Target, a VapC family toxin of a type II toxin-antitoxin system from Sphingomonas: MIRALDTNILLRLLTGDDADQARVARSIIDEDFIVTATVFIETAWVLRSRYGWNRTKLAQGLRMVIDLPHAVSVPDHAAWAIDRLEAGADFADMMHIATAAGATRFATFDQGVAKKAGAAAPLSIETLA

Starting design, a 63-residue minibinder: RPRSATEEAIAQARDLIEQSADSGGSPDFARRYLRFFADNRDLSPEDLDELLEELDEALAARQ

In silico complex, binder last:
Amino acid sequence: MIRALDTNILLRLLTGDDADQARVARSIIDEDFIVTATVFIETAWVLRSRYGWNRTKLAQGLRMVIDLPHAVSVPDHAAWAIDRLEAGADFADMMHIATAAGATRFATFDQGVAKKAGAAAPLSIETLA
Amino acid sequence: RPRSATEEAIAQARDLIEQSADSGGSPDFARRYLRFFADNRDLSPEDLDELLEELDEALAARQ
């Protein structure tokens, strides 16, 4: 059996703000699980906007999630996207690029996206006029 | 009597230690998680050092 985890499970695991639910979350991650890109994006947003986490703490927490031994599926290139988040990039934008499997280019009107994605971006960035 | 925020965080850290020892996971990852938890909960360096010793003992005892 493989569980997909919702955002609140990750929030309990990372913050410990509910001791009973945190204990349950820690037992859940001992069995195989997946975390989808949309849950990853939401978790980052909640930790930043509701819990006031700075970019460094946020990146550390998200890295621990992708490094969990029973994480059998996490978003493609999540480590890259987390590195960009820590460097100041918008995490949703980086995750959109990271998970665009099957595309040869990421198209955007935002001139800043290519700069924020950096030279190690997993997909060529096309800035449109 | 109600626990202080620090006492609650230490109690949670000990639950984390027990769960980590039962899971059979990597000792290096367990230490990394405990350090992250302690930092997030603003535990003192002294409390963290004590908890890390407790973690190492618990991991060694599991075999």

The site is a mostly helical surface of the toxin, met by two helices of the binder. The first helix runs past the target's Gly16, Ala19, Arg23 and Arg26. The second lies across the target's Trp53, Lys57, Met64, Asp67 and Leu68, and its far end reaches the backbone of Thr15 and Gly16. All structures and outcomes here are computed, and none has been checked by experiment.

Q19E weakens the modelled interaction. In the binder's first helix, Gln19 lies against the target's Arg23 and Arg26, hydrogen bonding to the backbone of the former and to the latter as well. Glutamate keeps only a salt bridge with Arg26. A negative charge looks natural between arginines, but it apparently cannot replace an amide that both donates and accepts hydrogen bonds.

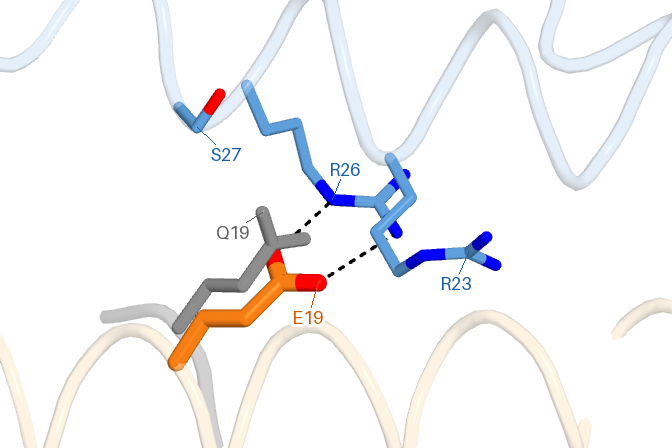
Q19E beside the target's Arg23, Arg26 and Ser27, with the old side chain gray, the new one orange and target residues blue. Only one of the repeated predictions is pictured each time, with dashes for its possible hydrogen bonds; a bond that most other predictions lack is treated as absent in the text.

Q12N+R32H+N40Y comes out far behind in the prediction. The mutations replace the binder's links to the target's Gly16 (from Gln12), Asp67 (from Arg32), and Thr15 and Lys57 (from Asn40). The mutant cannot be placed reliably on the target, and the loss cannot be assigned to any one change.

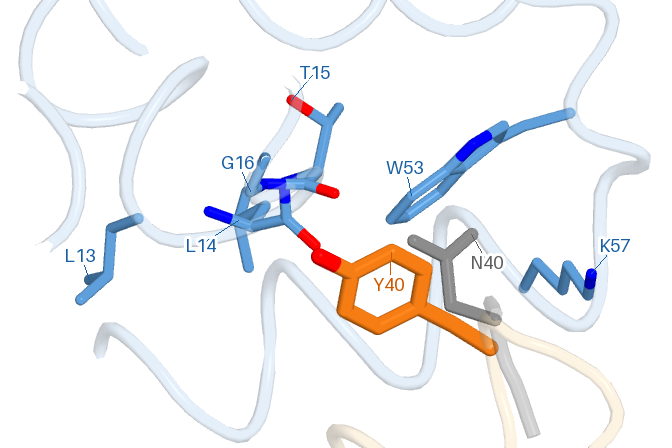
N40Y with the target's Leu13, Leu14, Thr15, Gly16, Trp53 and Lys57.

G25R scores about level with the starting design. Gly25, in the loop between the binder's first two helices, makes no lasting contact. Arginine reaches the target's Arg26 backbone with a hydrogen bond and Asp30 with a salt bridge. These contacts do not explain the lack of gain, and the mutation is set aside.

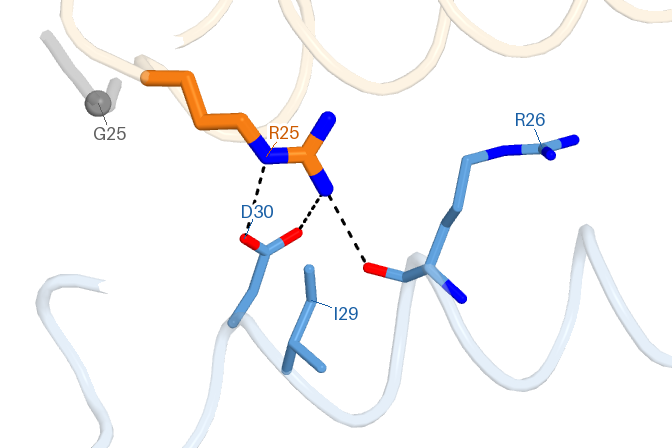
G25R near the target's Arg26, Ile29 and Asp30.

With Q12M+D39Q+N40E, the modelled interaction gets much weaker. Methionine removes the amide that bonds to the target's Gly16, glutamate replaces the one that bonds to Thr15 and Lys57, and the binder's Asp39 only grazes Lys57 to begin with. Losing the backbone hydrogen bonds is a plausible cause, but the mutant's placement is too uncertain to tell.

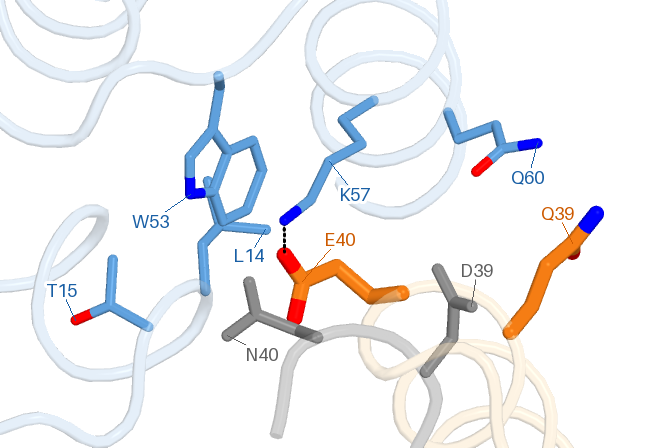
N40E and D39Q with the target's Leu14, Thr15, Trp53, Lys57 and Gln60.

Q12K scores far below the starting design. The binder's Gln12 fits against the target's Gly16 and Ala19 and hydrogen bonds to the Gly16 backbone. Changing it alone leaves the prediction without a dependable binding arrangement. The site probably needs an amide of this reach, which would also fit the earlier mutants carrying asparagine and methionine, and lysine may be further repelled by the target's Arg26.

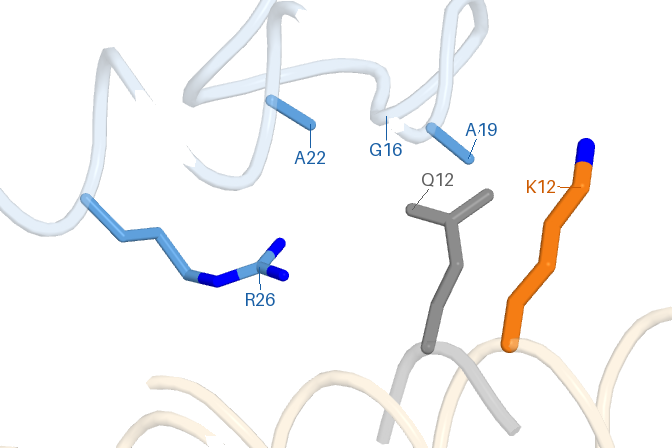
Q12K among the target's Gly16, Ala19, Ala22 and Arg26.

R32K falls behind in the prediction. From the binder's second helix, Arg32 rests against the target's Met64 and Asp67 and forms a salt bridge with the latter. Lysine merely brushes Met64, and a new contact between the binder's Asn40 and the target's Lys57 does not compensate. The charge is unchanged, so arginine's reach and broad guanidinium group seem to matter.

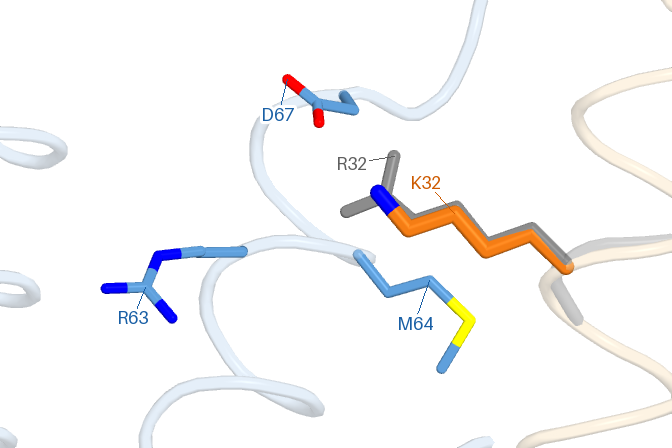
R32K next to the target's Arg63, Met64 and Asp67.

Y33F also gives a weaker modelled interaction. The binder's Tyr33 touches the target's Leu13, Arg26 and Met64 and hydrogen bonds to the Leu13 backbone. Phenylalanine keeps the Leu13 and Met64 packing but loses the bond and Arg26, while the target's Lys57 trades contact with the binder's Phe36 for Asn40. The rigid ring may suit this spot less well without its hydroxyl.

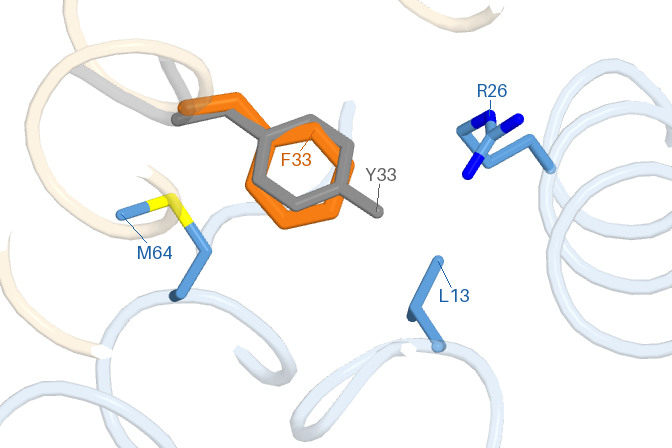
Y33F with the target's Leu13, Arg26 and Met64.

F36A leaves the design far behind in the prediction. The binder's Phe36 sits among the target's Trp53, Lys57, Gln60, Gly61 and Met64. With only a methyl group there, no convincing complex emerges, which suggests that the ring is a central hydrophobic anchor.

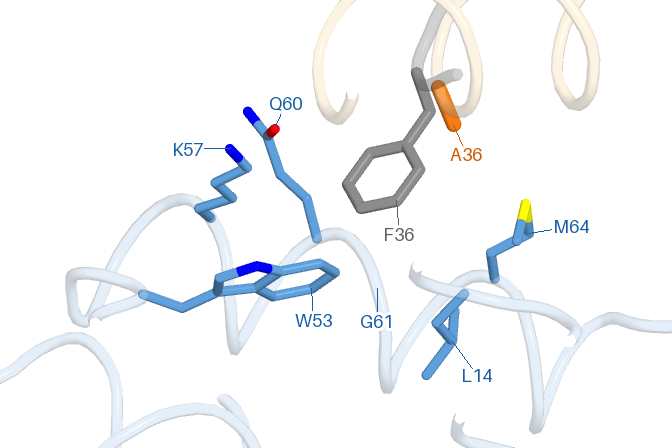
F36A facing the target's Leu14, Trp53, Lys57, Gln60, Gly61 and Met64.

L16P makes the modelled interaction much weaker. Proline still touches the target's Arg26, as leucine does, and the binder's Phe29 picks up the target's Ile29. However, the binder's Gln12 loses its Gly16 hydrogen bond and Ala19 contact, and Asn40 loses its bond to Thr15. Proline probably distorts the first helix, spreading the damage beyond its own position.

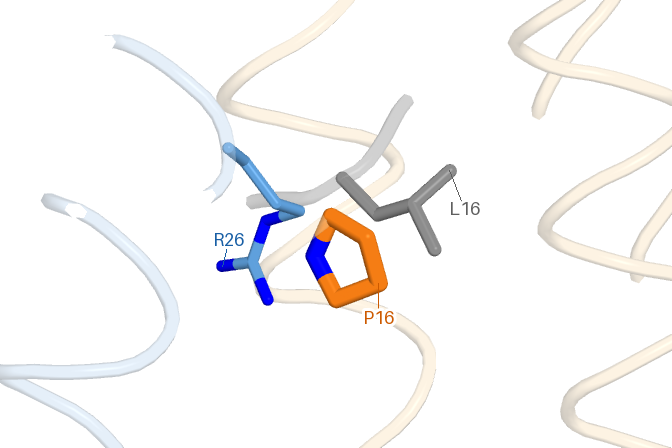
L16P against the target's Arg26.

L16V makes no real difference to the prediction and is not kept. Valine preserves the contact with the target's Arg26, so a smaller aliphatic side chain appears sufficient. This supports reading the proline result as a backbone problem.

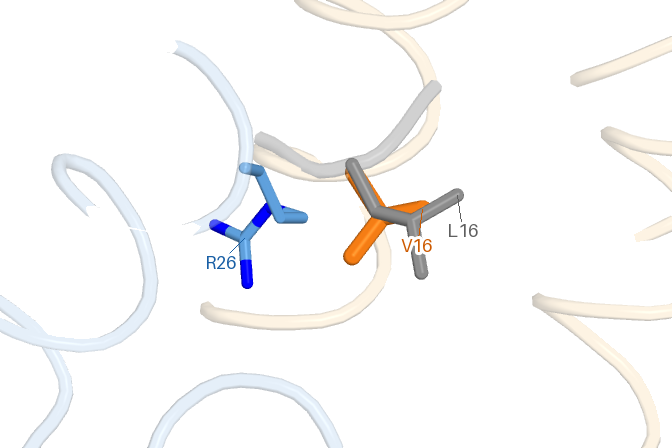
L16V against the target's Arg26.

L16K+F29K+F36A scores far below the starting design, with no reliable placement. One lysine replaces the leucine beside the target's Arg26, and the other replaces the ring that covers the target's Met64, Asp67 and Leu68. Since F36A causes a large loss by itself, this mutant says little about either lysine.

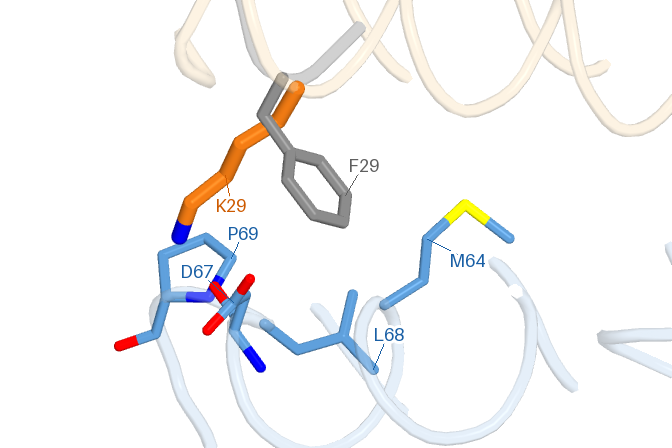
F29K, with the mutant laid onto the earlier design's pose, near the target's Met64, Asp67, Leu68 and Pro69.

R41H comes out ahead in the prediction and becomes the best design so far. At the end of the binder's second helix, Arg41 hydrogen bonds to the target's Gly16 backbone, whereas histidine bonds to that of Thr15. The gain comes despite lost packing of the binder's Arg32 with Asp67 and Tyr33 with Met64. A compact, mostly neutral side chain may fit this loop edge better.

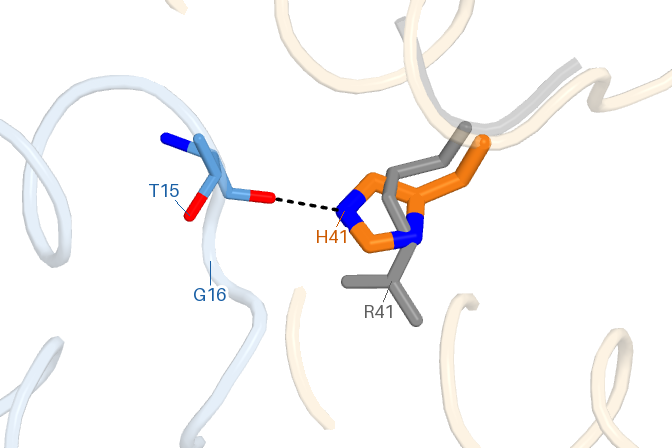
R41H beside the target's Thr15 and Gly16.

G25R, now added to the His41 design, strengthens the modelled interaction and is carried forward. Where glycine offers no stable contact, arginine again bonds to the target's Arg26 backbone and pairs with Asp30. This time it also lies against the target's Ile29 and Pro69, and the binder's Tyr33 regains Met64. The added packing may be why the same mutation helps here after making no difference earlier.

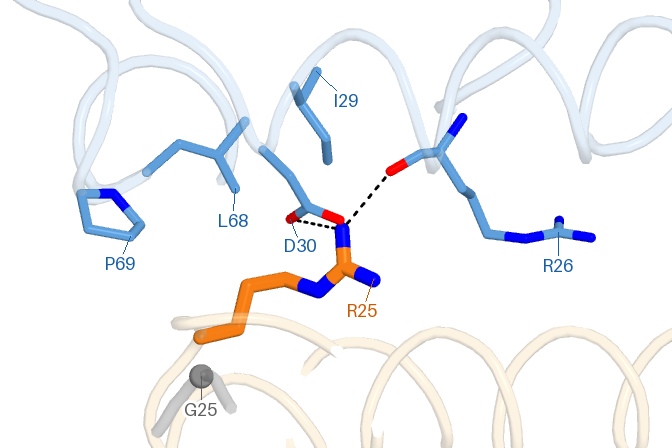
G25R with the target's Arg26, Ile29, Asp30, Leu68 and Pro69.

Y33M scores about the same as the best design so far and is not adopted. Methionine retains the target's Met64 but gives up Leu13, including the hydrogen bond, and Arg26; the binder's Arg25 also loses the target's Ile29. The contacts do not explain why this costs so little. A flexible chain may settle better than phenylalanine, though the two are tested in different backgrounds.

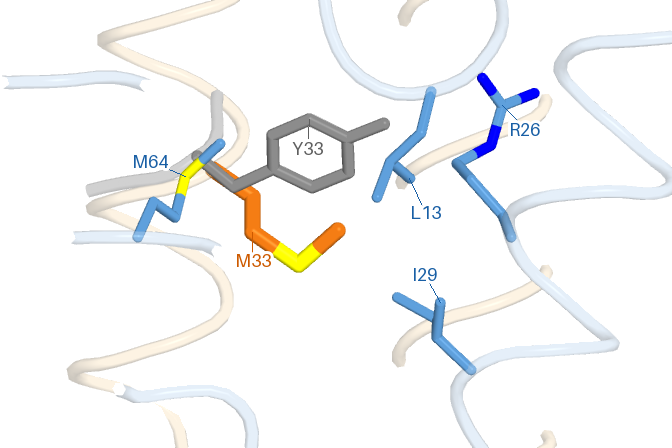
Y33M near the target's Leu13, Arg26, Ile29 and Met64.

P45D leaves the prediction essentially unchanged, so proline stays. The position is in the binder's third helix, where neither side chain consistently reaches the target.

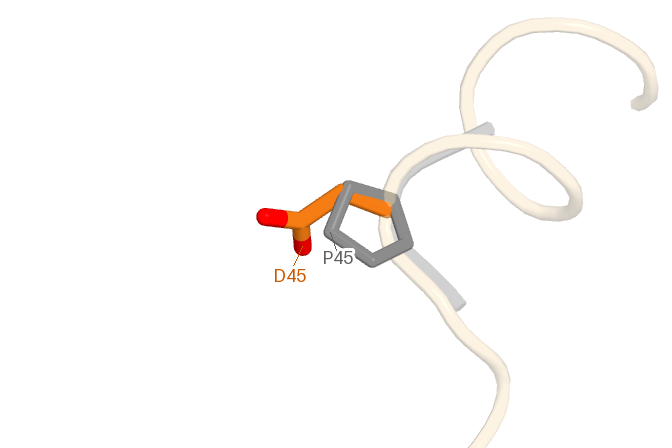
P45D, with no target residue close enough to draw.

L16Y+Q19D+F29R drops far below the best design so far, and the prediction cannot settle on a complex. The mutant adds bulk beside the target's Arg26, swaps the amide bonding to Arg23 and Arg26 for a short acid, and puts a charge where the binder's Phe29 meets Leu68. Q19E makes the acid a suspect, but any of these could contribute.

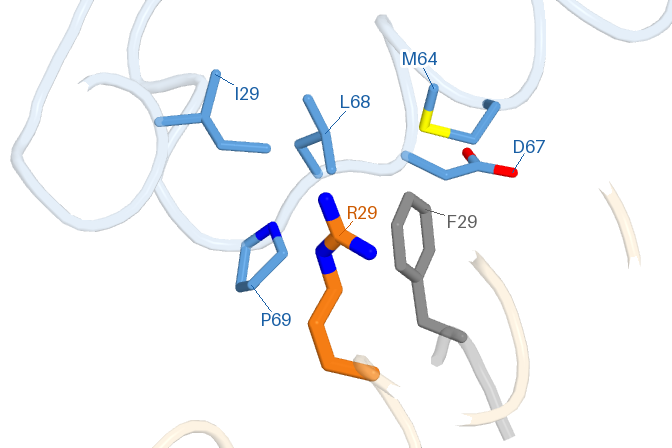
F29R with the target's Ile29, Met64, Asp67, Leu68 and Pro69.

With S4T the modelled interaction holds steady, and serine is retained. The residue lies in the loop at the binder's N terminus and has no regular contact with the target in either form.

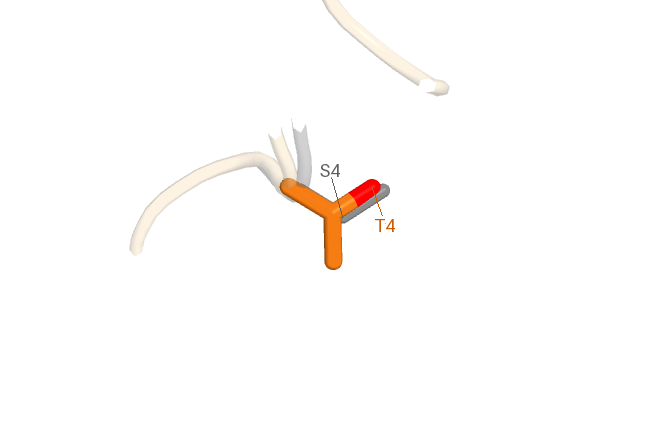
S4T, with no target residue close enough to draw.

A11V+F29M+Y33M scores above the best design so far and replaces it. Position 11, in the binder's first helix, stays clear of the target. Met29 keeps phenylalanine's contacts with the target's Asp67 and Leu68 but leaves Met64, while Met33 lies against Arg26 and Met64 without tyrosine's hold on Leu13. The binder's Ser23 gains a hydrogen bond to the target's Asp30, and Arg25 loses Ile29. Y33M alone is neutral, so the gain presumably needs one or both of the other mutations, perhaps because the flexible methionines let the binder settle differently.

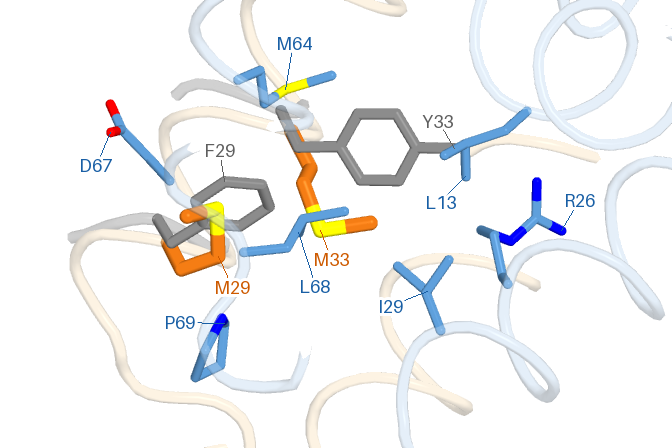
Y33M and F29M with the target's Leu13, Arg26, Ile29, Met64, Asp67, Leu68 and Pro69.

The best design overall carries A11V+G25R+F29M+Y33M+R41H. It comes out far ahead of the start in the prediction, and its interface is modelled with confidence.

Final design: RPRSATEEAIVQARDLIEQSADSGRSPDMARRMLRFFADNHDLSPEDLDELLEELDEALAARQ

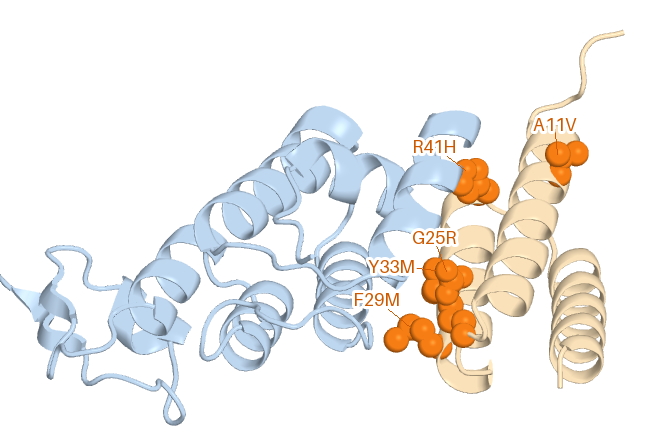
The whole final complex, with the target pale blue, the binder pale orange and side chains that differ from the start as orange spheres.

Against this target, the predictions favor a large hydrophobic anchor, Phe36, in the patch formed by the target's Leu14, Trp53, Lys57, Gln60, Gly61 and Met64. Around it they favor polar groups that reach the target's backbone: the binder's Gln12 to Gly16, Gln19 to Arg23, and Asn40 and His41 to Thr15, although Asn40 is never changed alone. Arginine suits the target's acidic residues, with Arg32 at Asp67 and, in the presence of His41, Arg25 at Asp30. The binder's Asp15 pairs with the target's Arg23 and Ser23 bonds to Asp30, but neither is varied.

There is more freedom at binder position 16, where leucine or valine serves against the target's Arg26, and at 29 and 33, where methionines alongside Val11 cover the region around Met64 and Leu68. The changes at 4 and 45 have no apparent effect. The predictions argue against shrinking Phe36 to alanine, putting proline at 16, dropping only the hydroxyl of Tyr33, or replacing Arg32 with lysine. They also disfavor lysine at 12 and glutamate at 19, where neutral glutamines do better, even when a charge looks complementary to the target.